# Shaping a nanobody against a ChrR-like cupin

The starting design is a 125-residue nanobody, and its target is a ChrR-like cupin domain-containing protein from an unclassified Armatimonadota bacterium. The model finds no reliable way to seat one on the other, so there are no initial contacts to build on. Every structure and binding outcome here is computed, and nothing has been measured.

Target sequence: MDDSATAMELWDFSEQAWSPSPTEAPGCFSKHFRRADGFKVVLVRLDAGAEYPAFVVPNGADYYVVDGRASLNGTVLSAGSYARVPSGGTAHARSDAGCVVLCLYPPAGYRHLRGGTQ

Starting nanobody: QVQLVESGGGSVQAGGSLRLSCAASGKTQGIFYMGWFRQAPGKEREGVAALDTADGTTYYADSVKGRFTVSLDNAKNTVYLQMNSLKPEDTALYYCAAKLNDFVDVLSVKYYNYWGQGTQVTVSA

Modelled complex:
Amino acid sequence: MDDSATAMELWDFSEQAWSPSPTEAPGCFSKHFRRADGFKVVLVRLDAGAEYPAFVVPNGADYYVVDGRASLNGTVLSAGSYARVPSGGTAHARSDAGCVVLCLYPPAGYRHLRGGTQ
Amino acid sequence: QVQLVESGGGSVQAGGSLRLSCAASGKTQGIFYMGWFRQAPGKEREGVAALDTADGTTYYADSVKGRFTVSLDNAKNTVYLQMNSLKPEDTALYYCAAKLNDFVDVLSVKYYNYWGQGTQVTVSA
């Protein structure tokens, strides 16, 4: 593991395979990278018609729609849109047409997703 | 892409010790947890031990607590499983696995992304 605080961190998501969402909701997939400062970078794919069950973001989260169209907390966001859910908020996403969304979470921002047993 | 290669399996008498090694290569910066799992004939694969690669926190199945120790050598990208006070019921094929997410249930097979080929451990009475 690289512990240098000054080095540029590089991660190529195109070389990482999609993993099924921990919620096991159909059509929900993600890719993950943990930055050295503890932030988690998550690329989420929702296939057409998919819904990601609601979860709490204790320390907030930032979202950027990379491709397609997402409904986040009832607001439709097209590619190029940025949204922030403040600390303690809830995130509930779905996509009629499919989407790819980049998500940024501070340390401990979503460490325990629904469906886990620990 | 992560490749995992286990070694160190073998046969030992009850009460003995073995140390398993798992060398990780490839895109290892993406690994959140390294885990050890085992599968005895006719049984489901079960979690044995796991380690958080960021802070070194360790997790153990109740059946191995106090007897097994998982550790990581970051310089070698190698995780170890030190198995002491071995019992016949520890006989199994032992797998190393890498988890590329921080989803809970770190001793469940469910969200581990990459797996080694396994190394056999046989404990005689």

Residues are numbered sequentially along each chain, without an antibody numbering scheme. All substitutions are in the nanobody's binding loops, CDR1 to CDR3. Each design is compared with the baseline, the best design up to that point.

## Across the three binding loops

The first design changes Lys27 to Arg in CDR1 and Asp102 to Thr in CDR3, and computed binding goes down. One substitution keeps a positive charge while the other removes a negative one. The nanobody still has no settled position, so contacts cannot explain the drop.

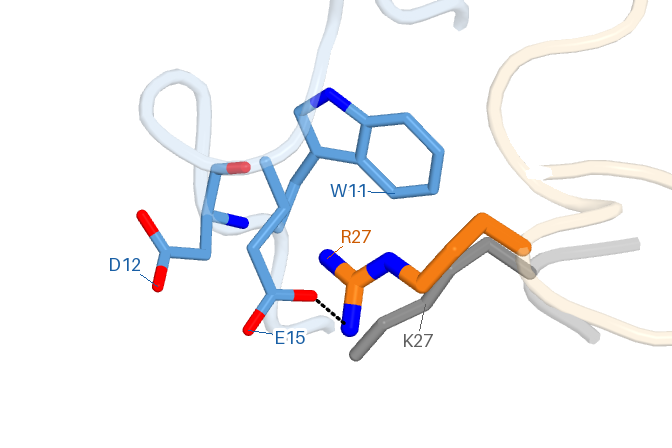
Lys27 to Arg near target Trp11, Asp12 and Glu15, with the old side chain gray, the new one orange and target residues blue. In every panel, a dashed line is a polar contact in that particular model; the text follows the consensus of the predictions, so the two can differ.

Phe32 to Tyr in CDR1, paired with Asn113 to Tyr in CDR3, lowers computed binding. Tyrosine offers both a ring and a hydrogen-bonding hydroxyl, but no dependable interface forms around either.

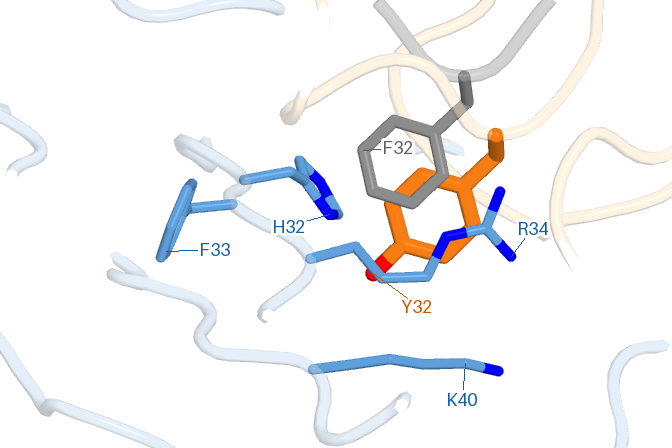
Phe32 to Tyr, with target His32, Phe33, Arg34 and Lys40.

With Thr53 to Phe in CDR2 and Val106 to Ser in CDR3, computed binding falls. One loop gains greasy bulk and the other loses some, and the placement stays uncertain.

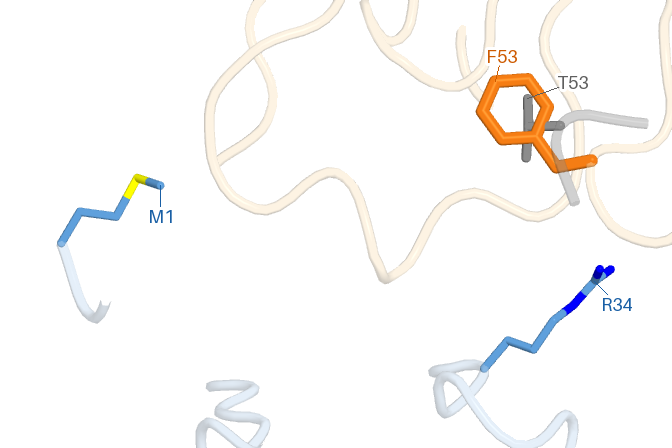
Thr53 to Phe, with target Met1 and Arg34.

Next come Gly30 to Arg in CDR1 and Tyr59 to Arg in CDR2, and computed binding declines. Both add long, positively charged side chains, without a well-defined complex to show where these would go.

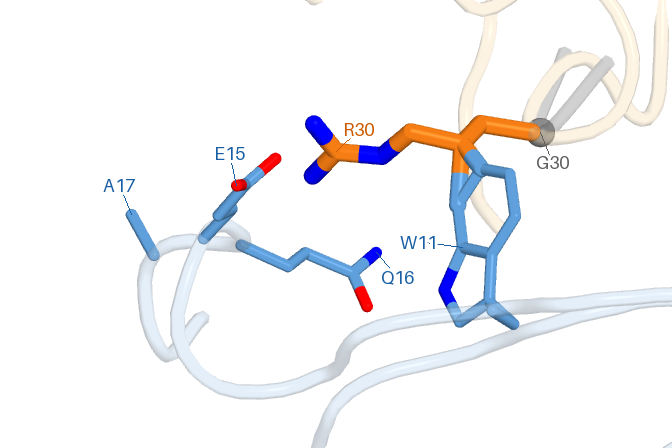
Gly30 to Arg, with target Trp11, Glu15, Gln16 and Ala17.

Combining Gln29 to Phe in CDR1 with Asp102 to Tyr sends computed binding down. Two polar side chains give way to rings, yet the docking remains unresolved. Both designs that replace Asp102 have lost ground, though each also carries another change.

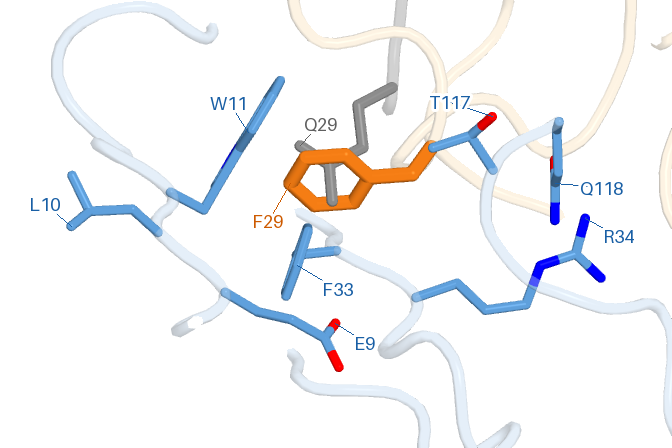
Gln29 to Phe, with target residues including Glu9, Leu10, Trp11 and Phe33.

## Position 111 and the neighboring loops

Asp52 to Trp in CDR2 and Tyr111 to Val in CDR3 together reduce computed binding. The pair removes a negative charge and trades a ring in one loop for a ring in another. No trustworthy contacts emerge to separate these effects.

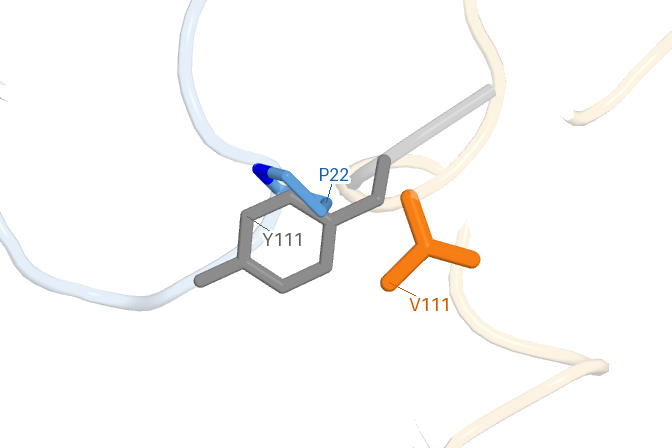
Tyr111 to Val near target Pro22, with the old binder laid onto the new pose.

When Gln29 to Arg accompanies Tyr111 to Lys, computed binding drops. Both substitutions add positive charge, and the nanobody again finds no clear site.

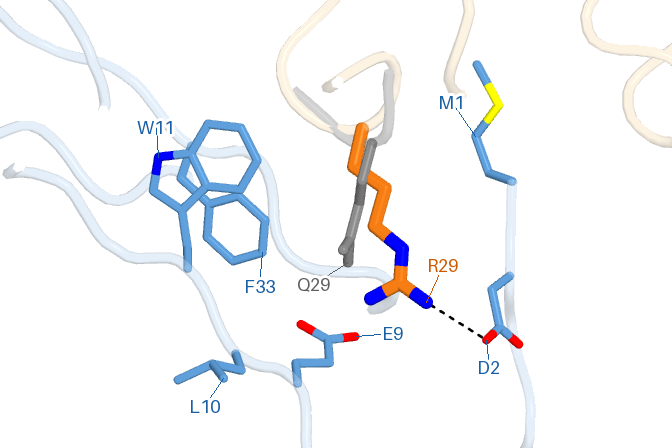
Gln29 to Arg, with target residues including Glu9, Leu10, Trp11 and Phe33.

For Asp52 to Asn with Tyr111 to Arg, computed binding goes down as well. Asparagine keeps the shape of aspartate without its charge, while arginine replaces an aromatic ring with a flexible, charged chain. The structure is too uncertain to supply a reason.

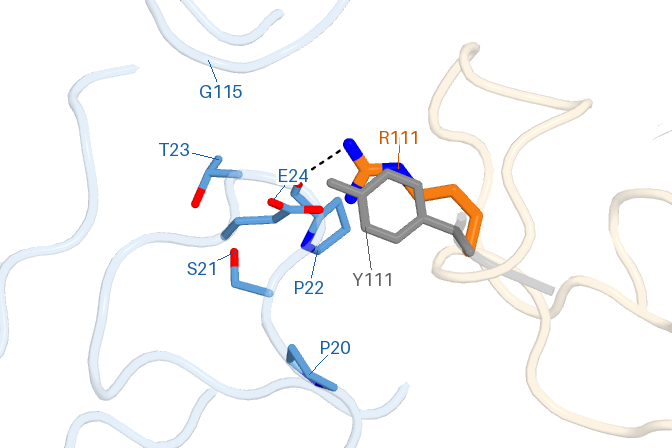
Tyr111 to Arg, with target residues including Ser21, Pro22, Thr23 and Glu24.

Gln29 to Arg, now with Val104 to Asp in CDR3, raises computed binding. A credible complex appears, in which Arg29 forms a salt bridge with target Glu9, an interaction that neutral glutamine cannot make. Asp104 has no consistent partner on the target.

The salt bridge is a plausible contributor, but Arg29 was also in the losing design with Lys111. Its companion therefore matters: losing Tyr111 may have been costly, or Asp104 may help indirectly. Arg29 and Asp104 both enter the baseline.

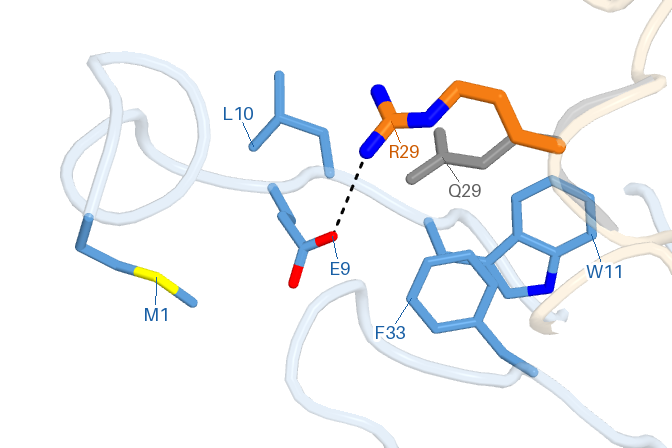
Gln29 to Arg, with target Met1, Glu9, Leu10, Trp11 and Phe33.

Changing Thr53 to Ser and Tyr111 to Thr brings computed binding down. Position 53 only grazes target Arg34 with either side chain. Tyr111, however, rests against target Pro22 and hydrogen-bonds to its backbone, whereas the shorter threonine merely brushes target Thr23, and the nanobody shifts. Aromatic rings sit well against proline, so losing that contact is a likely cost here.

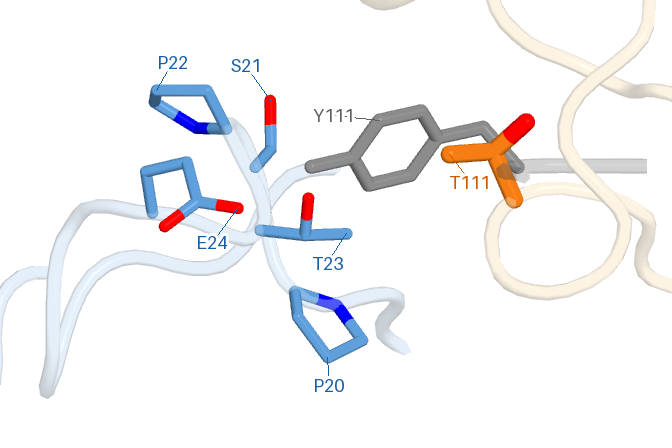
Tyr111 to Thr, with the target stretch from Pro20 to Glu24.

## The surface around target Trp11 and Phe33

Gly30 to Ser, together with Leu100 to Gln in CDR3, lowers computed binding. In the baseline, Gly30 lightly touches target Trp11 and Phe33, and Leu100 just reaches target Gln16 and His32. With the two polar replacements, the complex is no longer well defined. Such faint contacts do little to explain why.

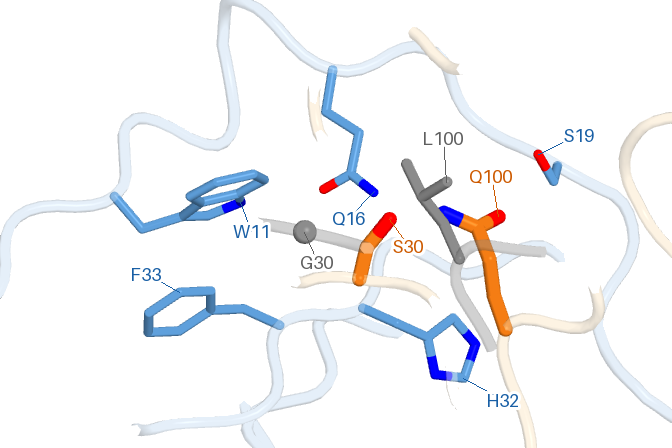
Leu100 to Gln and Gly30 to Ser, with target Trp11, Gln16, Ser19, His32 and Phe33.

With Gly30 to Trp and Tyr111 to Gly, computed binding rises sharply. Where glycine offered almost no surface, Trp30 lies against target Trp11, Asp12, Phe13, Glu15, Gln16, His32 and Phe33, and hydrogen-bonds to Glu15. Tryptophan suits this mixed patch because its broad rings can meet aromatic neighbors while its NH serves a polar one.

The nanobody also repositions. Arg29 now hydrogen-bonds to the backbone of target Leu10 and leans on target Trp11, which binder Lys27 leaves. Gly111 gives up the tyrosine's hold on target Pro22 and makes no lasting contact. The contacts point to Trp30 as the main source of the gain, although the glycine may help the loops resettle. Both are carried forward.

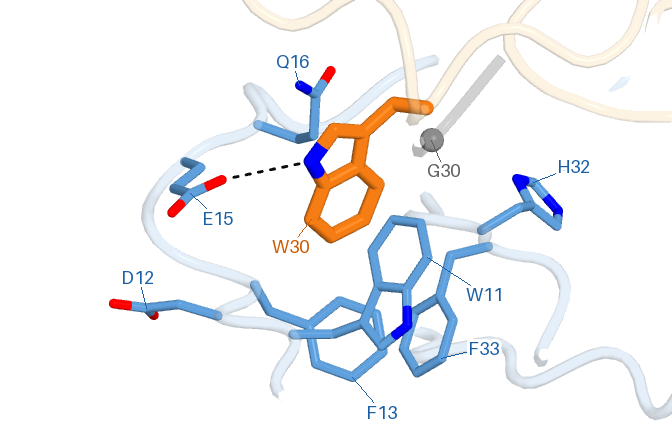
Gly30 to Trp, with target Trp11, Asp12, Phe13, Glu15, Gln16, His32 and Phe33.

## The target's Arg34 strand and Trp11 loop

Asp52 to Tyr and Tyr59 to Leu, both in CDR2, make computed binding fall steeply. Baseline Asp52 forms a salt bridge with target Arg34, while Tyr59 only skims target Gln118. After the changes, the model cannot place the nanobody reliably. The lost charge pair is the likelier cause, consistent with the earlier declines with Trp or Asn at 52, though none of these substitutions is tested alone.

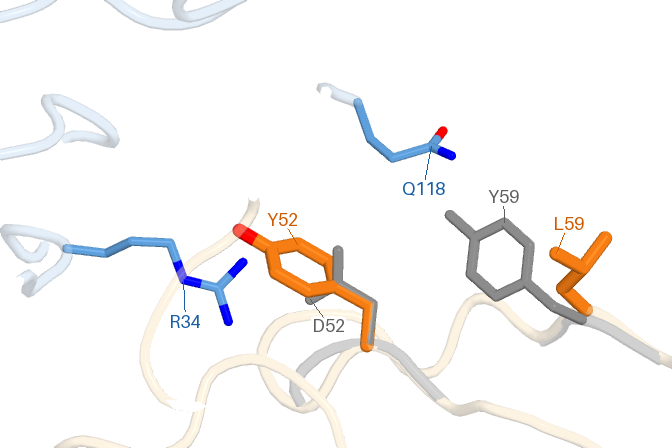
Tyr59 to Leu and Asp52 to Tyr near target Arg34 and Gln118, with the variant laid onto the earlier design's pose.

Reverting Arg29 to Gln and Trp30 to Gly causes a large drop in computed binding. The arginine's hold on target Leu10 and Trp11 goes, along with the tryptophan's broad footprint, and no convincing complex remains. Asp104 and Gly111 are still present, so they cannot sustain the interface without the CDR1 pair.

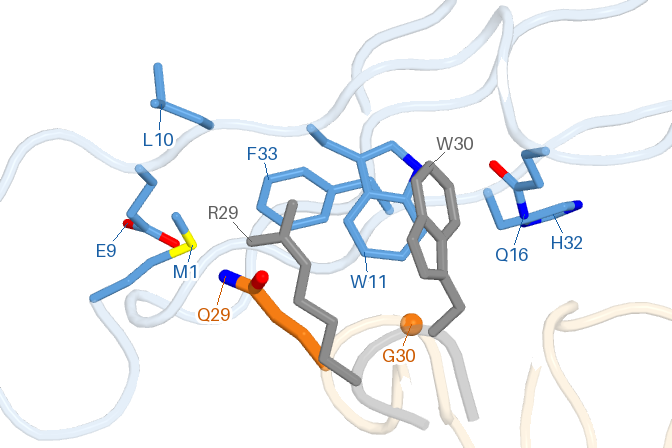
Trp30 to Gly and Arg29 to Gln, with target residues including Leu10, Trp11, Gln16, His32 and Phe33.

Under Arg29 to Trp and Asn101 to Ser in CDR3, computed binding goes far down. In the baseline, Arg29 bonds to the target's Leu10 backbone and Asn101 sits against target His32. The new design has no dependable placement, even with Trp30 intact. A rigid ring may be unable to copy arginine's reach, or serine may be too short to stand in for asparagine.

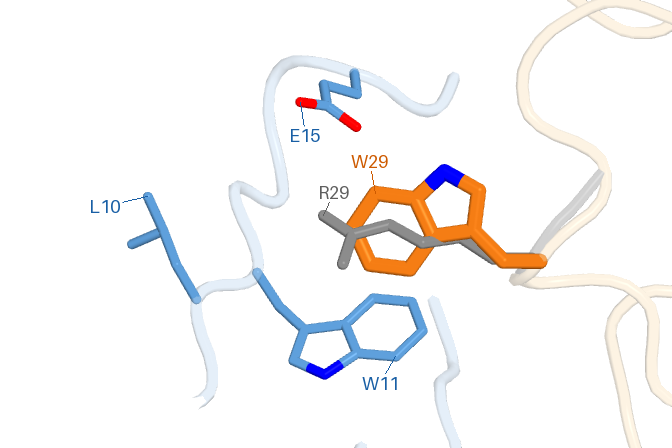
Arg29 to Trp near target Leu10, Trp11 and Glu15, with the variant laid onto the earlier design's pose.

## CDR3 and the target loop from Pro22 to Glu24

Phe103 to Ser with Gly111 to Phe, both in CDR3, moves computed binding up. Phe103 lay against target Pro22 and His32, and the smaller serine keeps only Pro22. Phe111 meets target Pro22 and Thr23, where glycine had no stable contact. The nanobody shifts, bringing Asn101 against Pro22 too.

A ring thus returns to position 111, and shrinking 103 may give the loop room to settle around the proline. Their shares cannot be separated, and both join the baseline.

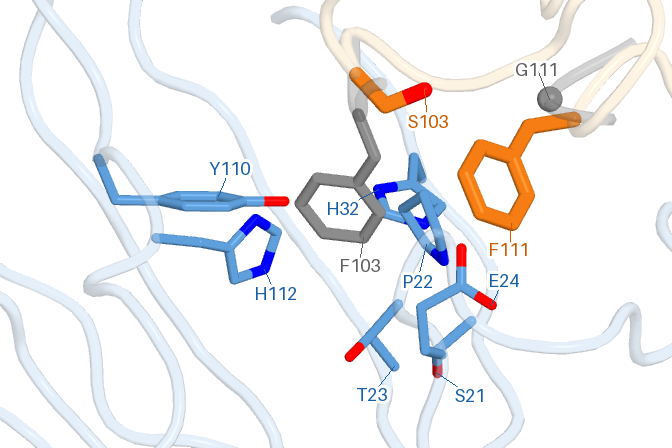
Phe103 to Ser and Gly111 to Phe, with target residues including Pro22, Thr23, Glu24 and His32.

Ser108 to Tyr and Lys110 to Arg, also in CDR3, leave computed binding essentially level. Arginine keeps the lysine's salt bridge with target Glu24, and Tyr108 adds a hydrogen bond to that residue where serine had no regular partner. Binder Asp102 also gains a hydrogen bond to target Tyr110. These bonds may simply replace ones to water, which would yield little net benefit. The baseline is kept.

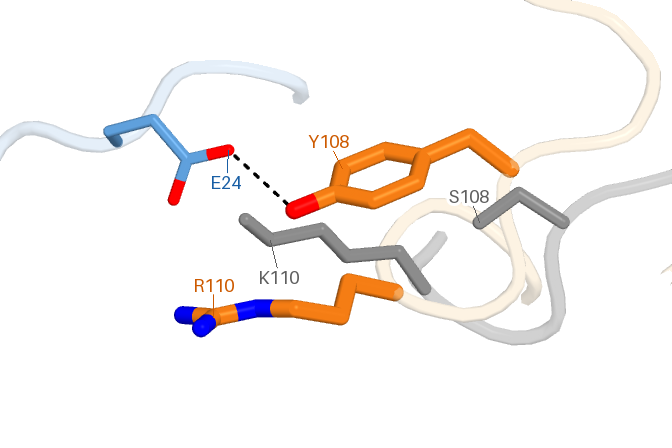
Lys110 to Arg and Ser108 to Tyr, with target Glu24.

## The assembled interface

The best design overall carries Gln29 to Arg, Gly30 to Trp, Phe103 to Ser, Val104 to Asp and Tyr111 to Phe. Its computed binding is far above that of the start, and its interface is predicted with confidence.

Final nanobody: QVQLVESGGGSVQAGGSLRLSCAASGKTRWIFYMGWFRQAPGKEREGVAALDTADGTTYYADSVKGRFTVSLDNAKNTVYLQMNSLKPEDTALYYCAAKLNDSDDVLSVKFYNYWGQGTQVTVSA

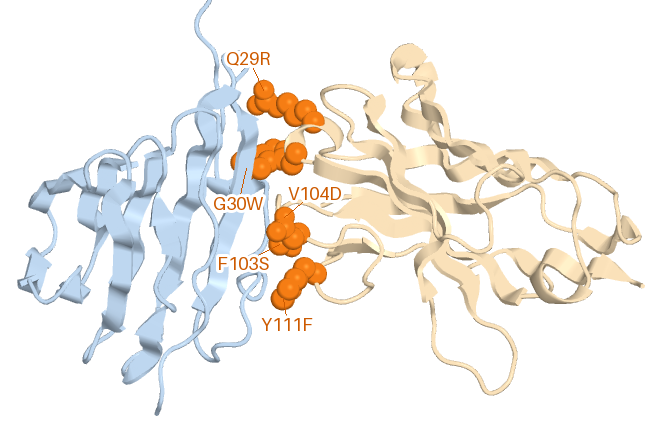
The whole final complex, with the target pale blue, the binder pale orange and the side chains that differ from the start as orange spheres.

In CDR1, the predictions favor a large aromatic anchor, Trp30, spanning the target surface from Trp11 to Phe33. Beside it they favor a long hydrogen-bond donor, Arg29, reaching the target's Leu10 backbone. Binder Phe32 lies along the target strand from His32 to Arg34 and makes a backbone hydrogen bond to Arg34.

In CDR3, they favor a ring at 111 against target Pro22 and Thr23, with Asn101 and a small Ser103 alongside. Binder Leu100 adds contact with target Gln16, and Asn113 hydrogen-bonds to target Ser19.

Complementary charges complete the modelled interface. The binder's acidic Asp52 and Asp102 meet target Arg34 and Lys40, with binder Thr53 also bonding to Arg34. Its basic Lys27 and Lys110 meet target Glu15 and Glu24, and arginine appears to serve at 110 too.

Since all substitutions come in pairs, advice on any single position is an inference. The predictions argue against removing the negative charge at 52 or 102, giving up the Arg29 and Trp30 pair, or counting on extra surface hydrogen bonds alone to improve binding.